Biochemist: What are we starting from, and how does it sit?

Structural biologist: An antibody Fv against an ArnR1-like winged helix-turn-helix protein from Sulfolobaceae. Every structure and outcome here is computed, not measured.

Biochemist: The target sequence is: MMSNMGIRRERIEIIYIILNGCKEGSKKTKLMYSSGLNYQVFMRYISELENLGLIKFENGSYFLTEKGEKTLELITEYMKTRNRLMEMRRYLSELLKS

The starting Fv, numbered sequentially along each chain, is: VH: EVKLVESGEGLVKPGGSLKLSCAASGFTFSVYPMSWVRQTPEKRLDWVAYITGLGSNTYYADTVKGRFTISRDNARNTLYLQMSSLKSEDTAMYYCTRIDNRLFYFEMDVWGTGTTVTVSS VL: DIVMTQSQKFMSTSVGDRVSVTCKASQNVFSYLAWYQQKSGQSPKVVIYSVSSRHSGVPDRFTGSGSGTDFTLTISNVQSEDLAEYFCHQDYNYPETFGGGTKLEIK

Co-folded model of the target and the binder:
């Protein structure tokens, strides 16, 4: 469980990428491409985010809802802090290597 | 089409106050964090303040903390910098900047044209 | 505060040359290093972010390199439009800070 911090992409990171991709609206194919997910996995995330009320589909594109914008702001600040901590932790690991 | 235009330039005496505005257009304002950066007469760039897209968090340079307030009105697509207790060291060209988050790295990808603040006795 | 030092205030070069602008941080800034270009009479614009990533529309002749505390912006095959002042910037820790700038002149 504690080692999951080292896996390539966590669920919250994928949610961040999708929400961030919707900032100016995004067509499905462009959003899927930027996420790097296959269609089945991508549509599962999209369905979840729509069900949570974070994104909406309008005029052929996905957009953030008001709740989606609030969520993106929080995830963005969280990822900023987390990434800086992870880089410092990696650096400490190199210094403590025997 | 993405555009930032500052206004509110002025000549003020030390201890005075001034409010700068930055009008944004061509993008969804509320989803971008914003900053103020100033350029001194010696051409040095000083970061001044940062605000999140919805305004939940603000950060300030130590040299302006307690004297300057960054704020935004997302309904009017406008960023503000309220300056008080101004000092001669605050003399600069003030830029507003849009911050884009490129895969966890922040960059000031759009800069305004700048507005001049002069503080002299 | 993290002090960003650009030891060369002025650099002269010729069209077609290769020039390198250096930046030294007073402590490790990891990958949170960017380069900004400011031409005379204009606002700054970002050219490199995350040490080595080019901003959209920036020519391939601009390359960023370095790590930790020592960073370099290299301009290969310098063009006359590269006449500008170049600033490094860190946003690892608040306050964000800029280097003092390096003015590139084209002979």
């Amino acid at each position: 469980m504690m080692s999951n911090m080292g896996i390539r992409r966590e669920r919250i990171e994928i949610i961040y990428i999708i929400l961030n991709g919707c900032k100016e609206g995004s067509k499905k194919t462009k959003l899927m491409y930027s996420s790097g997910l296959n269609y089945q996995v991508f549509m599962r995330y999209i369905s979840e985010l729509e069900n949570l009320g974070l994104i909406k589909f309008e005029n052929g594109s996905y957009f953030l809802t008001e709740k989606g914008e609030k969520t993106l702001e929080l995830i963005t600040e969280y990822m900023k802090t987390r990434n800086r901590l992870m880089e410092m932790r990696r650096y400490l690991s190199e210094l403590l290597k025997s | 089409e993405v555009k930032l235009v500052e206004s509110g330039e002025g000549l003020v005496k030390p201890g005075g106050s001034l409010k700068l505005s930055c009008a944004a257009s061509g993008f969804t304002f509320s989803v971008y964090p914003m900053s103020w950066v100033r350029q001194t007469p010696e051409k040095r760039l000083d970061w001044v303040a940062y605000i999140t897209g919805l305004g939940s968090n603000t950060y300030y340079a130590d040299t302006v903390k307690g004297r300057f307030t960054i704020s935004r009105d997302n309904a009017r697509n406008t960023l503000y910098l309220q300056m008080s207790s101004l000092k001669s060291e605050d003399t600069a060209m003030y830029y507003c900047t849009r911050i884009d988050n490129r895969l966890f790295y922040f960059e000031m990808d759009v800069w305004g044209t700048g507005t001049t603040v002069t503080v002299s006795s | 505060d993290i002090v960003m030092t650009q030891s060369q205030k002025f650099m002269s070069t010729s069209v077609g040359d290769r020039v390198s602008v250096t930046c030294k941080a007073s402590q490790n800034v990891f990958s949170y290093l960017a380069w900004y270009q400011q031409k005379s009479g204009q606002s700054p614009k970002v050219v490199i972010y995350s040490v080595s990533s080019r901003h959209s529309g920036v020519p391939d002749r601009f390359t960023g390199s370095g790590s930790g505390t020592d960073f370099t912006l290299t301009i290969s095959n310098v063009q006359s439009e590269d006449l500008a002042e170049y600033f490094c910037h860190q946003d690892y820790n608040y306050p964000e800070t800029f280097g003092g700038g390096t003015k590139l002149e084209i002979k």

Structural biologist: Heavy CDR-H1 meets target K23, E24 and E69, while CDR-H2 gathers around target E73. CDR-H3 reaches target Y16 and the helical stretch from T76 to N83. The light chain continues along that helix, covering target R84, E87 and Y91.

Biochemist: Is heavy N101D likely to harm binding?

Structural biologist: Yes, the predicted harm is large. Heavy N101 hydrogen-bonds to target Y16, and with aspartate no reliable pose emerges. The shapes are similar, so the added charge, beside heavy D100, may be responsible.

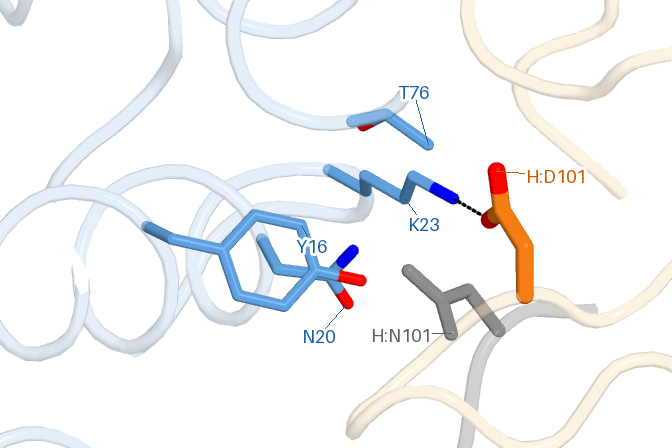
Heavy N101D near target Y16, N20, K23 and T76, with the old side chain gray, the new one orange and target residues blue. Throughout, dashed lines are the polar contacts of just the one model drawn; the description keeps to bonds found in a majority of the models.

Biochemist: Say what heavy T28K does to the interaction.

Structural biologist: It tightens it, in the prediction. Threonine hydrogen-bonds to target E24 through both side chain and backbone. Lysine keeps the backbone bond and reaches target E69 for a salt bridge, plausibly suiting this acidic patch. This becomes the working design.

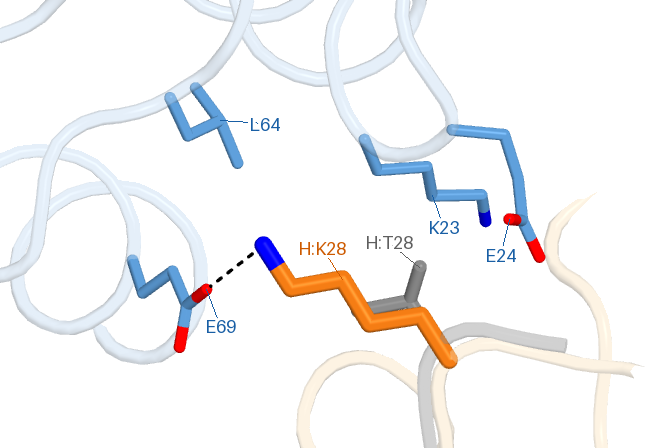
Heavy T28K near target K23, E24, L64 and E69.

Biochemist: Would dropping the combination of heavy N101P, L103E and Y105F mean missing a better binder?

Structural biologist: No, predicted binding declines. Proline rests against target T76 but gives up asparagine's hydrogen bonds to target Y16 and K23. Heavy 103 loses target Y16 and I17, and heavy 105, without its hydroxyl, loses target E87. The pose shifts, and no single replacement can be blamed.

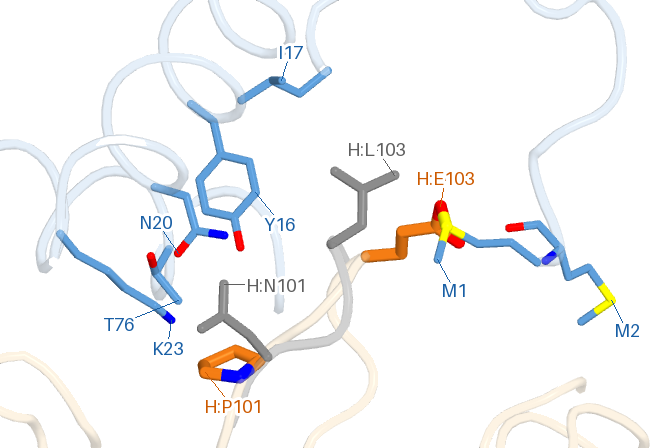
Heavy N101P and L103E near target Y16, I17, K23 and T76.

Biochemist: Do heavy Y50F and F106V with light N28R strengthen the hold?

Structural biologist: No, modelled binding gets weaker. Heavy 50 loses its hydrogen bond to target E77. Heavy F106 lies against target T76 and K80, whereas valine only grazes K80. Light R28 turns a faint contact with target Y91 into packing and a hydrogen bond, apparently without compensating.

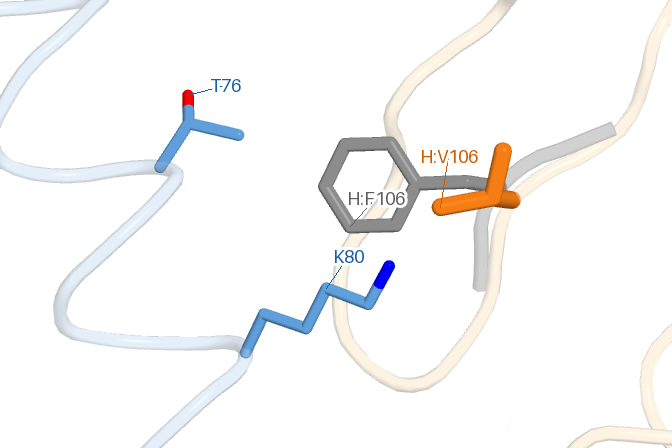
Heavy F106V near target T76 and K80.

Biochemist: What's your best estimate for heavy K28N and Y50R with light N28D?

Structural biologist: They weaken binding, by this estimate. Heavy 28 trades its salt bridge with target E69 for a hydrogen bond to the target K23 backbone. Heavy 50 leaves target E77 and puts a positive charge near target K80, probably a repulsive pairing. Light 28 still just brushes target Y91.

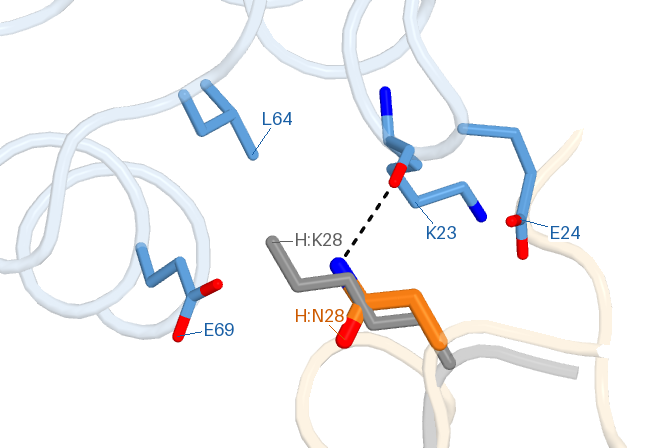
Heavy K28N near target K23, E24 and E69.

Biochemist: Will heavy N101L let the binder engage more strongly?

Structural biologist: No, it's expected to engage less strongly. Leucine packs against target T76 and bonds to target Y16 through its backbone, but cannot reproduce asparagine's side-chain hydrogen bonding around Y16 and K23. Together with aspartate and proline, that suggests this site prefers a neutral, polar group.

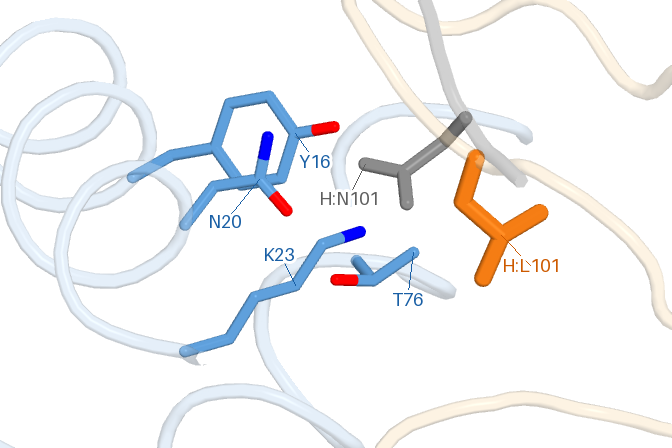
Heavy N101L near target Y16, K23 and T76.

Biochemist: Are heavy L54G and F106S likely to be harmful?

Structural biologist: Yes, likely harmful. Glycine keeps the backbone bond to target E73 but loses leucine's packing against target K70 and E73. Serine leaves target T76 and scarcely reaches K80. Even charged residues have carbon stems to pack against, and both replacements surrender such contact, though their shares can't be separated.

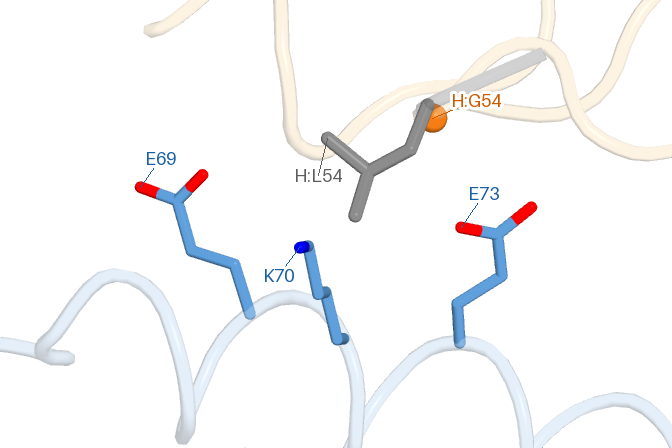
Heavy L54G near target E69, K70 and E73.

Biochemist: What do heavy F27K and F104Q do to the interaction?

Structural biologist: The prediction is that they loosen it. Heavy F104 spreads its ring across target E13, Y16, M79 and N83, while glutamine merely skims N83. Heavy 27 loses its faint contact with target E24, and neighbouring heavy K28 loses its bonds to target E24 and E69. Either loop could be responsible.

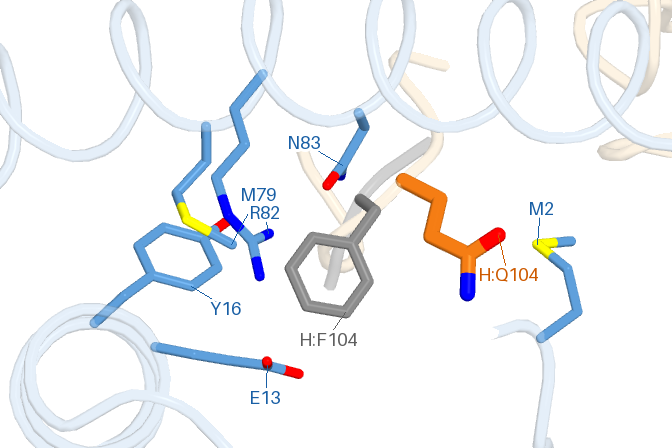
Heavy F104Q near target E13, Y16, M79 and N83.

Biochemist: I'm tempted to drop heavy L54V. Would I miss a better binder?

Structural biologist: No, predicted binding falls sharply. Leucine lies on target K70 and E73, and with valine the complex has no dependable pose. The contacts don't explain so large an effect from so modest a replacement, and the working design stands.

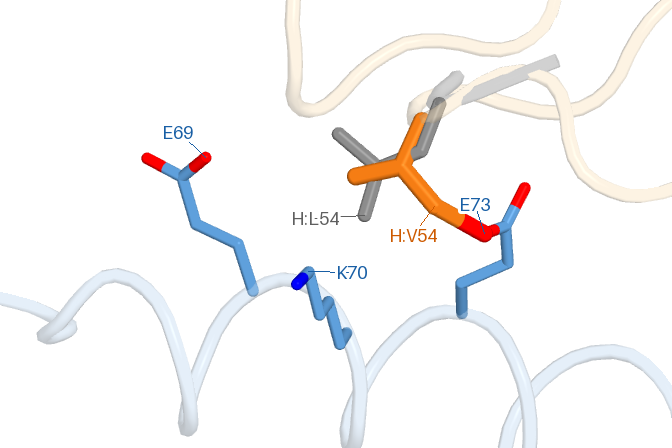
Heavy L54V near target E69, K70 and E73.

Biochemist: Does heavy D100Q with light S31D strengthen the hold?

Structural biologist: No, computed binding gets much weaker, with no trustworthy pose. Glutamine cannot keep heavy D100's salt bridge to target K23. Light S31 hydrogen-bonds to target E87, so aspartate there would presumably set acid against acid. Either could contribute.

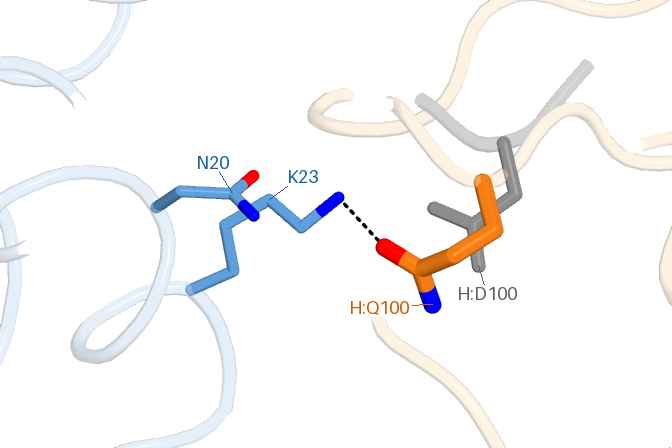
Heavy D100Q near target N20 and K23.

Biochemist: Would you estimate that light Y32E strengthens, weakens or preserves binding?

Structural biologist: It weakens it greatly, by this estimate, and the pose becomes uncertain. The tyrosine hydrogen-bonds to target N83 and the R84 backbone, and packs against R84 and E87. Glutamate might seem a partner for that arginine, but it lacks the ring and may be repelled by target E87.

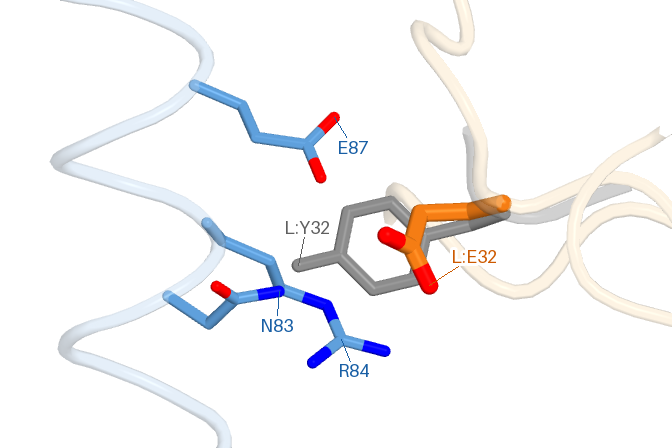
Light Y32E overlaid on the working design's pose, near target N83, R84 and E87.

Biochemist: Will heavy L54V, G55L and F104Y together engage the target more strongly?

Structural biologist: Yes, more strongly in the model, making this the working design. Valine packs against target E69 and K70, keeping the backbone bond to E73. Heavy 55, hardly in contact as glycine, now covers target K70, E73 and L74 and adds its own backbone bond to E73. Heavy Y104 retains target M79 and N83 but not E13 or Y16, and heavy Y50 lets go of target E77.

Valine alone fares badly, so its effect depends on context. The neighbouring leucine may supply packing it lacks, though this step doesn't isolate that.

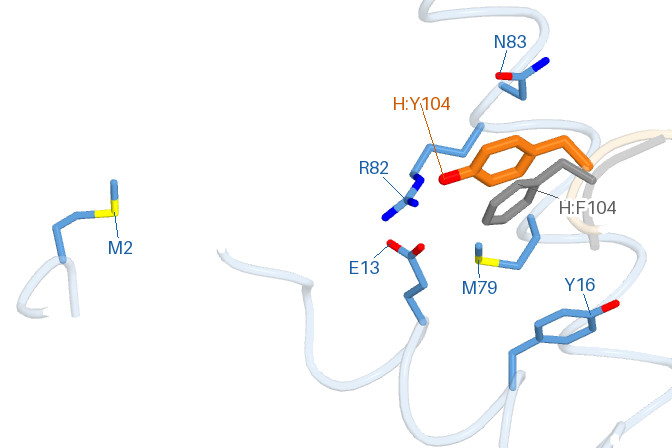
Heavy F104Y near target E13, Y16, M79 and N83.

Biochemist: Is heavy G53K with light Y32H likely to do harm?

Structural biologist: Yes, severe harm is predicted. Lysine keeps glycine's backbone bond to target E73 and adds packing there, but heavy S30 and V31 lose target E69. Histidine gives up tyrosine's contacts with target N83 and R84, only brushing E87. That echoes the glutamate result at light 32, although the lysine may share the blame.

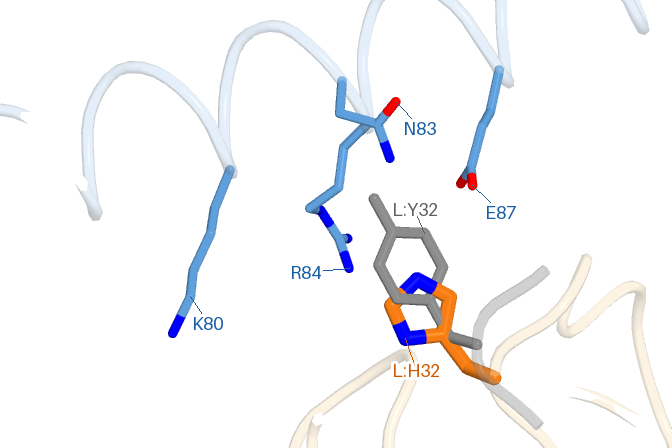
Light Y32H near target K80, N83, R84 and E87.

Biochemist: Say what heavy S56R does to the interaction.

Structural biologist: Nothing notable; the predicted interaction holds. In the working design this serine has only a glancing contact with target E73, and arginine does no more. A nearby opposite charge doesn't guarantee a salt bridge. The serine stays.

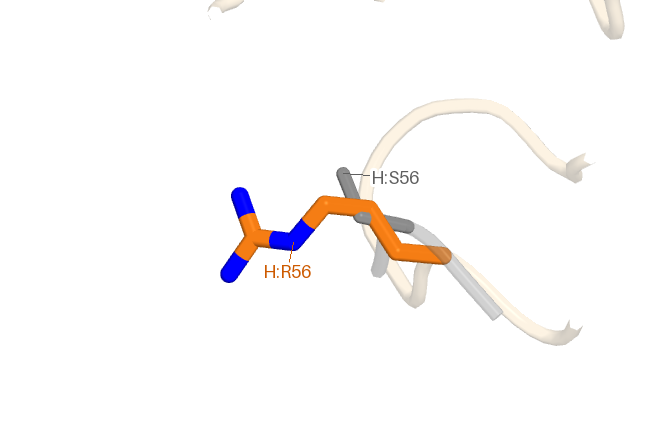
Heavy S56R, with no target residue close enough to be drawn.

Biochemist: Would dropping heavy V54I with L103D mean missing a better binder?

Structural biologist: Yes, keep it; it's predicted to bind better and becomes the working design. Isoleucine preserves valine's contacts with target E69, K70 and E73 and extends to E66. Aspartate loses leucine's packing on target Y16 and finds no stable partner, while heavy Y104 gains a backbone bond to target K80. The wider packing may help, but neither replacement is assessed alone.

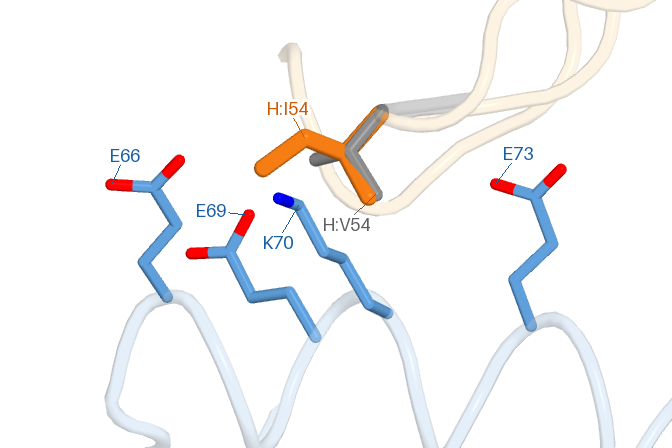
Heavy V54I near target E66, E69, K70 and E73.

Biochemist: Which design comes out best overall?

Structural biologist: That one, predicted to bind far better than the start. It carries heavy T28K, L54I, G55L, L103D and F104Y, with the light chain unchanged.

Its sequence is: VH: EVKLVESGEGLVKPGGSLKLSCAASGFKFSVYPMSWVRQTPEKRLDWVAYITGILSNTYYADTVKGRFTISRDNARNTLYLQMSSLKSEDTAMYYCTRIDNRDYYFEMDVWGTGTTVTVSS VL: DIVMTQSQKFMSTSVGDRVSVTCKASQNVFSYLAWYQQKSGQSPKVVIYSVSSRHSGVPDRFTGSGSGTDFTLTISNVQSEDLAEYFCHQDYNYPETFGGGTKLEIK

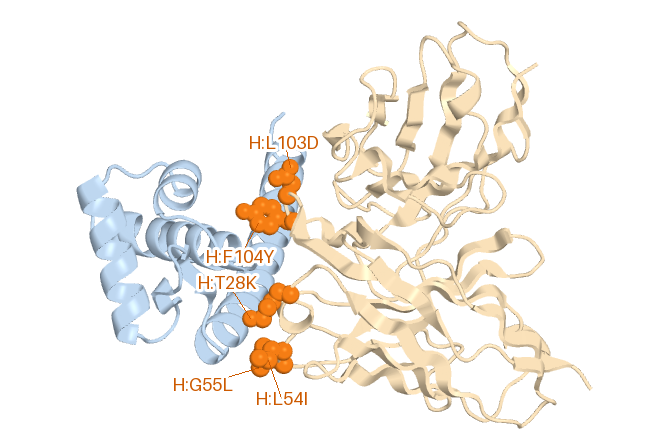
The whole final complex, with the target pale blue, the binder pale orange and side chains that differ from the start as orange spheres.

Biochemist: So what does this target want from a binder?

Structural biologist: The predictions favor lysine at heavy 28, reaching target E69, and neutral, polar asparagine at heavy 101, beside target Y16. They favor aliphatic side chains at heavy 54 and 55 together, covering the target helix from E66 to L74 while their backbones bond to E73. Tyrosine at light 32 suits target N83 and R84.

With evidence only from combined replacements, they also favor aromatic rings at heavy 104 and 106, against target T76, M79, K80 and N83, aspartate at heavy 100 for target K23, and serine at light 31 for target E87.

They argue against acids at heavy 101 or light 31 and 32, arginine at heavy 50 near target K80, shrinking those rings, and shortening heavy 54 on its own.